A phenylalanine on a helix of the target, a cytosolic protein from Staphylococcus aureus, sits beside the exposed edge of a beta sheet. The starting design, a 72-residue minibinder, laid its second strand along that edge.

Target: MQIIISFFSDVVNRFNYSHGLSLKERENLAYTLFTLEEHTTYLSELSLGDVFTVTLYIYDYDYKRLHLFLTLTKEDGTLASTNEVMMMGINQHTRRSDAFPESFSTQIAHYYKNQPTITWPEQLGHKIAIPHKGALK

Starting binder: ERLFVYARVRRDENGLLRVRATLISEEEARAAAPSFRFDEDDDELVAVDASDPARALFLEGDEEAEELFRQQ

A model of the two together, with the target as the first chain:
Amino acid sequence: MQIIISFFSDVVNRFNYSHGLSLKERENLAYTLFTLEEHTTYLSELSLGDVFTVTLYIYDYDYKRLHLFLTLTKEDGTLASTNEVMMMGINQHTRRSDAFPESFSTQIAHYYKNQPTITWPEQLGHKIAIPHKGALK
Amino acid sequence: ERLFVYARVRRDENGLLRVRATLISEEEARAAAPSFRFDEDDDELVAVDASDPARALFLEGDEEAEELFRQQ
Repeated sequence: MQIIISFFSDVVNRFNYSHGLSLKERENLAYTLFTLEEHTTYLSELSLGDVFTVTLYIYDYDYKRLHLFLTLTKEDGTLASTNEVMMMGINQHTRRSDAFPESFSTQIAHYYKNQPTITWPEQLGHKIAIPHKGALK
Repeated sequence: ERLFVYARVRRDENGLLRVRATLISEEEARAAAPSFRFDEDDDELVAVDASDPARALFLEGDEEAEELFRQQ
């Protein structure tokens, strides 16, 4: 299911677009977001006709960085995939990191305050590793 | 075979972004493509080929999003 990675990016783009960093706003501000890191897990497959929901959470943020965690849940409640993203704001004139524009900063703070508190799935912050035989028992 | 997503943006009572989607065939995506236009208040999205980076920004048929994507 190679499209899962691309679809997570579409949801992240929709989030940023609708919270004060539309494509026009990025051009007018000479400002953009770069993805620094991302990590995707594949826990269950999707089949044609499956209905699923992608939910976007802000895990953490500061004045120039945004740490997102997205879940993909099947209709039956199965957690099928996750996407964890670190983004950083970039001033396009200087090509260096820079504080978020005020509108974006205000809107992500509002989203973070109002989002539900959840127990984070174990995939958040999970390191890619091979469990060695002794650990698997 | 190319896989597509028919998606619909929803927000819960707290403003949480939830995107409800269905995995569809290319035939189903082609049937939706002639009507691929949403106004800015439309919560329905069609990803005509989510595996194609040139198409990833067409979730709402936004001309501005498409133009910026081509500049990348």

All structures here were computed, and each reported effect reflects a prediction of the interface, not a measurement. Mutations always refer to the binder, and each trial was compared with the best design so far.

## Trial 1

L3->R + L16->V + D42->V + E44->Q replaced leucines touching target I3 and target T55, Y57, Y111 and P116, respectively, plus two acids with little contact. Predicted affinity was higher, and all four were kept. In a shifted pose, R3 met target L48, V16 target Y111 and Q115, V42 target Y17, and Q44 target S9 and D10. Removing acids near target D10 may have contributed.

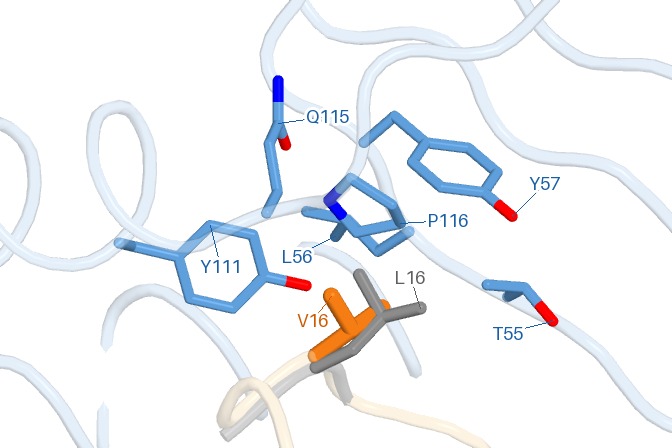
L16->V near target Y57, Y111 and Q115, with the old side chain gray, the new orange and the target blue. Throughout, dashed lines are the polar contacts of just the one model drawn; the text follows the consensus of the predictions, so the two can differ.

## Trial 2

G15->S + L23->N changed a glycine grazing target Y111 and a leucine nestled against target I3, L46, S47 and L48. This was predicted to diminish binding sharply. No reliable pose emerged, plausibly because asparagine suits that greasy patch poorly.

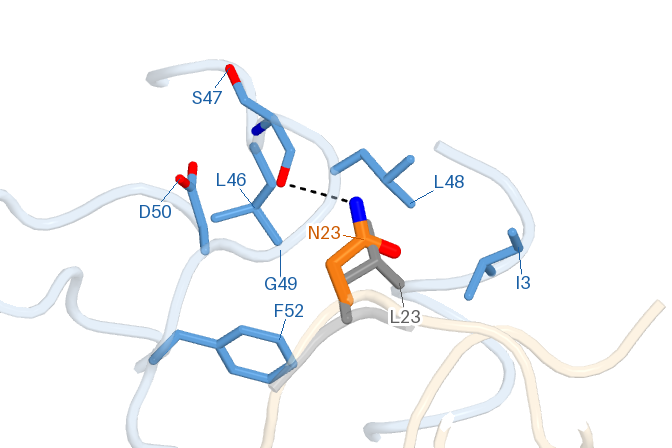
L23->N near target I3, L46 and L48.

## Trial 3

V9->I + N14->D + Q44->E + E60->F altered contacts with target R14, N114/P116, S9/D10 and I3, respectively. The predicted effect was negative. The pose moved, F60 met target D10, and E44 lost its contacts, perhaps repelled by that aspartate.

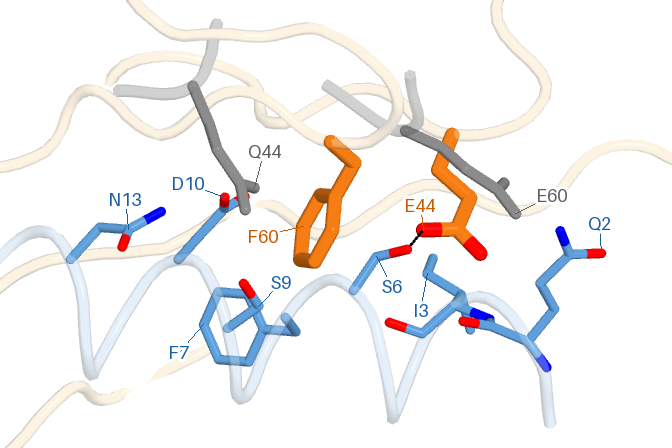
E60->F and Q44->E near target I3, S9 and D10.

## Trial 4

In R11->Q + A21->L + E40->R, the arginine had hydrogen-bonded to target S18 and H19, the alanine touched target F7 and F52, and the glutamate brushed target L23. The set was expected to hurt. Q11 lost those bonds and L21 lost target F7, suggesting that leucine fitted poorly between the aromatics.

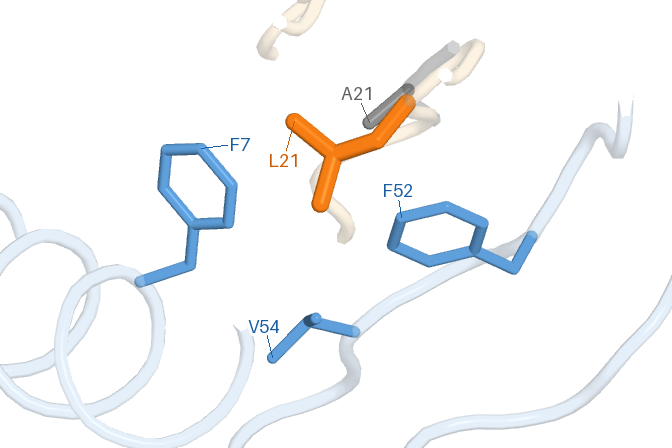
A21->L beside target F7 and F52.

## Trial 5

R11->A + A21->G + D43->Y + E66->Q trimmed the same arginine and alanine and replaced two acids with little contact. Predicted affinity was about unchanged, so nothing was kept. G21 retained its backbone pairing with target F52, and A11 touched target R14 in a shifted pose. A smaller residue at 21 seemed tolerable.

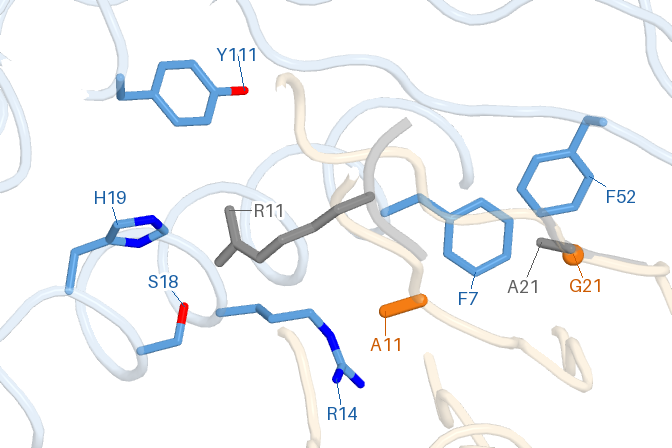
A21->G and R11->A with target F7, R14, S18 and F52.

## Trial 6

V9->W + D41->E + E60->K replaced residues touching target R14, the region around target L23, and target I3. The predicted effect was neutral. W9 spread over target D10, V11 and R14, and K60 formed a salt bridge with target D10, but the added contacts brought no net gain.

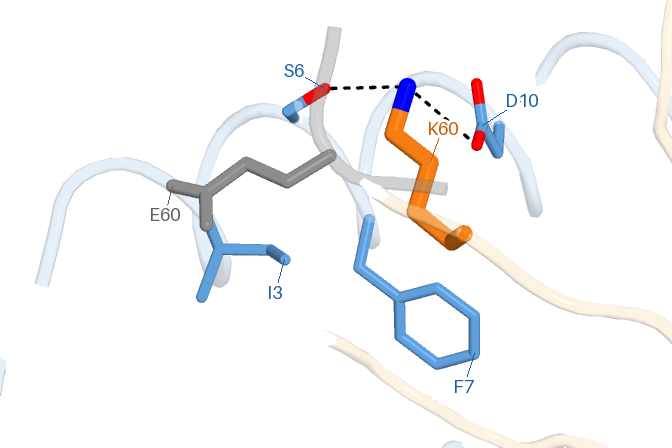
E60->K near target S6 and D10, with the old binder laid onto the new pose.

## Trial 7

V16->R + R18->E + L23->Y + Q44->E changed residues contacting target Y111/Q115, T55, L46/L48 and S9/D10, respectively. Predicted affinity was far lower, with no dependable pose. Three mutations lay on the pairing strand, and tyrosine may have been too bulky at 23.

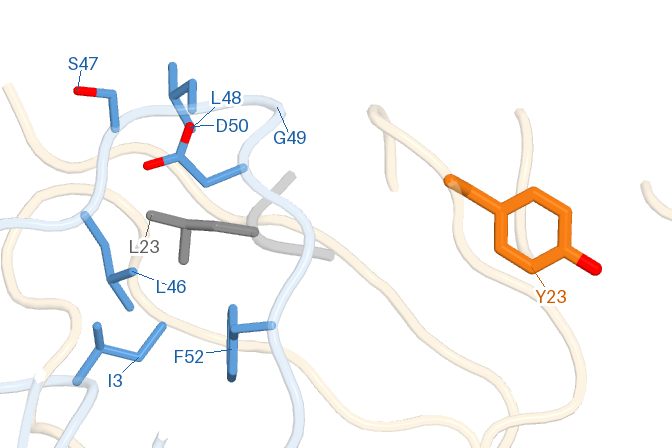
L23->Y near target L46 and L48, with the variant laid onto the earlier pose.

## Trial 8

R11->L + D43->G + Q44->L removed side chains bonded to target S18/H19 and S9, plus a peripheral aspartate. This was expected neither to help nor to hurt. L11 made no lasting contact, while L44 lay against target D10 and R14. The lost hydrogen bonds appeared dispensable.

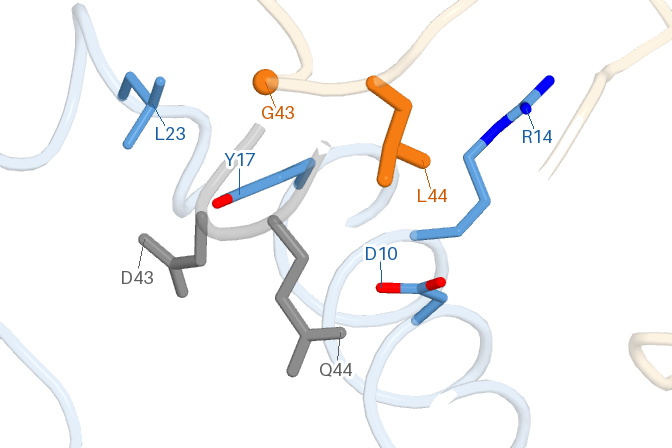
Q44->L and D43->G near target D10, R14 and Y17, with the old binder laid onto the new pose.

## Trial 9

G15->W + A21->W + D41->L + D43->H replaced the alanine against target F7 and F52 and three lightly engaged residues. The predicted effect was strongly negative, leaving no trustworthy pose. Tryptophan probably could not fit at 21, although losing G15 might also have mattered.

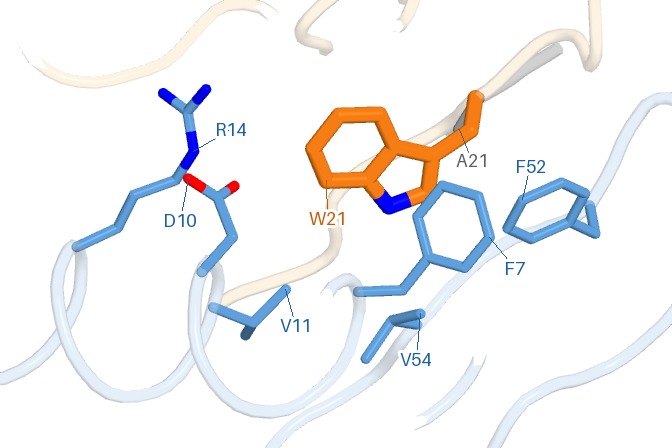
A21->W among target F7, V11 and F52.

## Trial 10

A21->I + A56->R enlarged alanines beside target F7/F52 and target R14. The pair was predicted to diminish binding. I21 kept its contacts, but binder V5 lost target I3 and F52, and R56 approached target R14. Crowding and charge repulsion were both plausible.

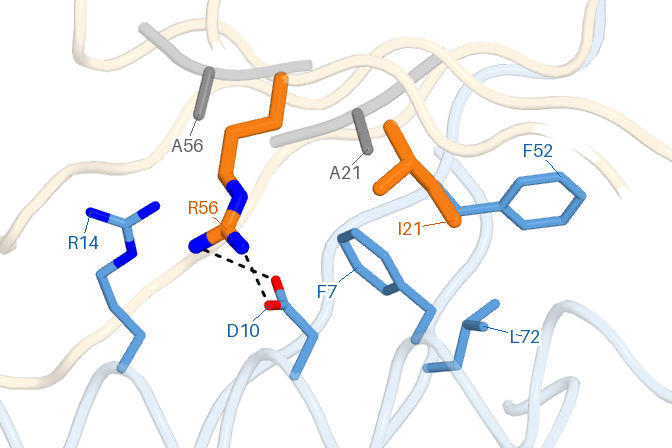
A21->I and A56->R with target F7, R14 and F52.

## Trial 11

V9->E + R18->V + E60->S replaced residues touching target R14, T55 and I3, respectively. These were predicted to boost binding and were carried forward. E9 formed a salt bridge with target R14 while still lying against it, and binder D41 gained hydrogen bonds to target S22 and L23. V18 and S60 made only faint contact, though valine generally favors strands.

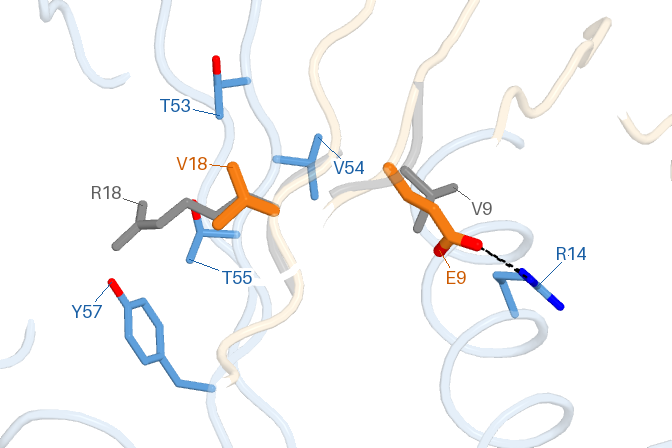
R18->V and V9->E with target R14 and T55.

## Trial 12

I24->K + Q44->N changed an isoleucine skimming target L48 and a glutamine now bonded to the backbone of target D10. Predicted affinity was lower. K24 stayed marginal, N44 lost contact, perhaps for lack of reach, and binder D41 lost bonds to target S22 and L23.

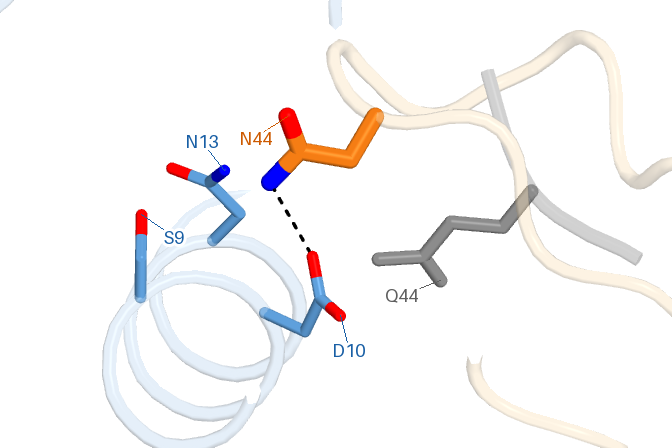
Q44->N near target S9 and D10, with the old binder laid onto the new pose.

## Trial 13

E9->D + V19->I + A21->E altered residues against target R14, V11 and F7/F52, respectively. The combination was expected to hurt badly. D9 kept the salt bridge without the packing, I19 kept its contacts, and E21 lost target F7. A charge beside the aromatics was a likely liability.

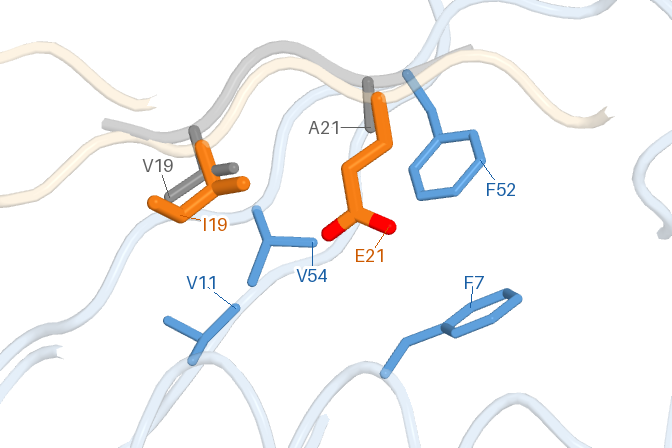
A21->E and V19->I with target F7, V11 and F52.

## Trial 14

F38->Y + E66->Q changed a phenylalanine away from the interface and a glutamate now close to target D10. The predicted effect was positive, and both stayed. Y38 made no contact, and Q66 only grazed target D10. Relief of repulsion would explain why E66->Q brought no evident gain in trial 5, when that glutamate lacked steady contact.

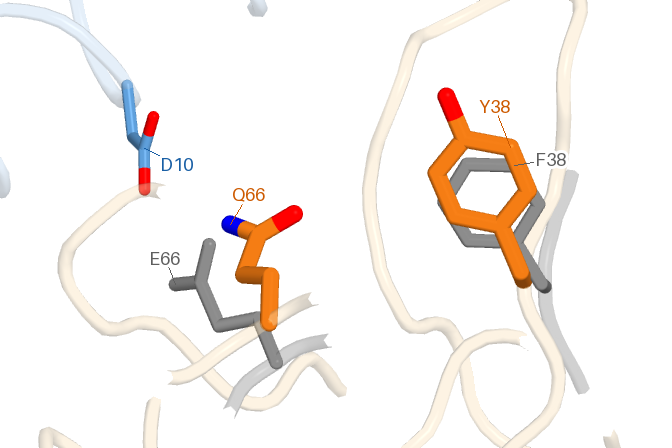
E66->Q and F38->Y, with target D10.

## Trial 15

Y6->F + A32->L + A56->T involved two residues off the interface and one brushing target R14. Predicted affinity was higher, and all three were adopted. The contacts were essentially unchanged and did not explain the gain.

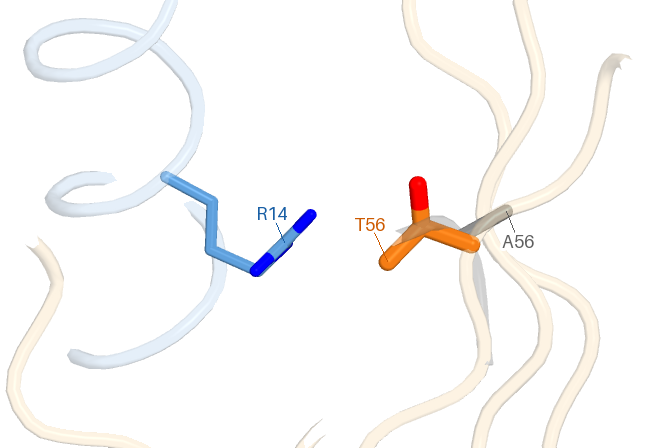
A56->T near target R14.

## Trial 16

E9->D + I24->D + V46->A + S60->N changed the salt-bridging glutamate, residues skimming target L48 and R14, and a serine now contacting target F7 and D10. This was predicted to diminish binding greatly. D9 again lost its packing, N60 bonded to target I3 and S6 instead, and binder D41 lost bonds to target S22 and L23. The damage may have been cumulative.

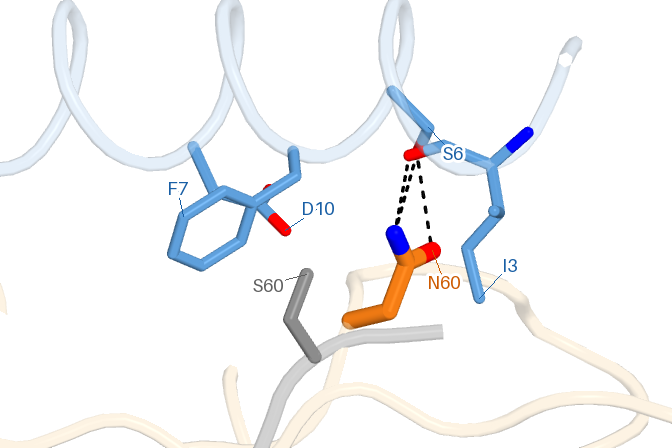
S60->N among target I3, S6, F7 and D10.

## Trial 17

V5->L + A21->D + L23->V altered two residues against target F7 and F52 and the leucine against target L46 and L48. The predicted effect was negative. L5 lost target F52, and V23 lost its backbone bonds to target G49 and D50. Aspartate at 21 probably suited its nonpolar surroundings poorly too.

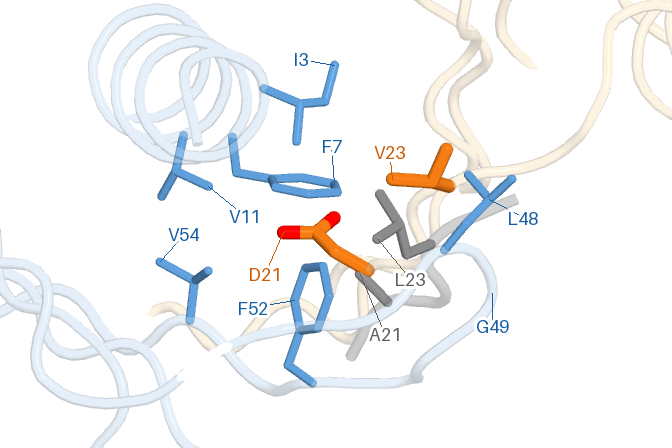
L23->V and A21->D with target F7, L48, G49 and F52.

## Trial 18

L17->A + A21->K changed residues against target F15/L56 and F7/F52. Predicted affinity was much lower. A17 kept only backbone bonds. K21 reached target D10 for a salt bridge, but binder V5 and A7 lost aromatic contacts, suggesting disrupted hydrophobic packing.

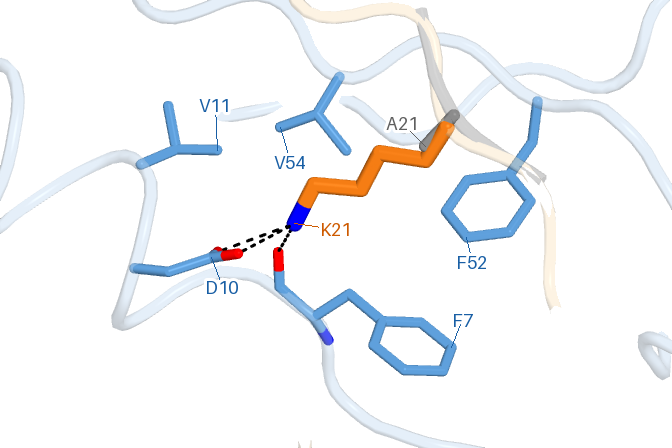
A21->K among target F7, D10 and F52.

## Trial 19

R3->Y + N14->Q + E40->V replaced residues touching target L48, P116 and, faintly, L23. The set was expected to hurt. The same contacts persisted, leaving the cause unclear.

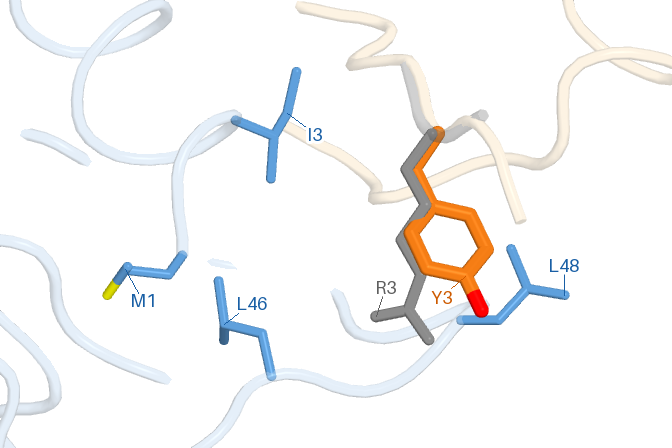
R3->Y near target I3 and L48.

## What the target wants

The best design came from trial 15 and combined the mutations of trials 1, 11, 14 and 15. Its predicted affinity was far higher than at the start, with a confidently modelled interface.

Final binder: ERRFVFARERRDENGVLVVRATLISEEEARALAPSFRYDEDVDQLVAVDASDPARTLFLSGDEEAQELFRQQ

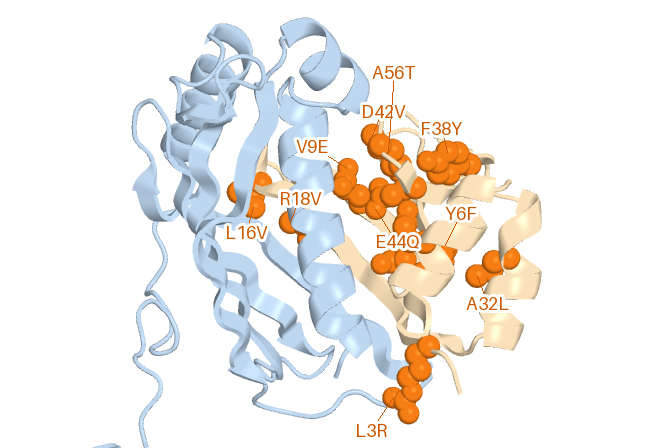
The final complex, with the target pale blue, the binder pale orange and changed side chains as orange spheres.

The predictions favored a strand pairing through binder L17, V19, A21 and L23 with target L56, V54, F52 and G49/D50, while binder V5 and A7 helped cover target F7. Position 21 needed to be tiny: glycine was tolerated, but every variant with a larger residue had lower predicted affinity. Leucine was favored at 17 and 23, although no mutation was tested alone.

Around that core, the predictions favored glutamate at 9 against target R14, neutral residues at 44 and 66, and binder D41 bonding to the target loop at S22 and L23. They argued against bulk or charge at 21, acids near target D10, and probably a positive charge beside target R14.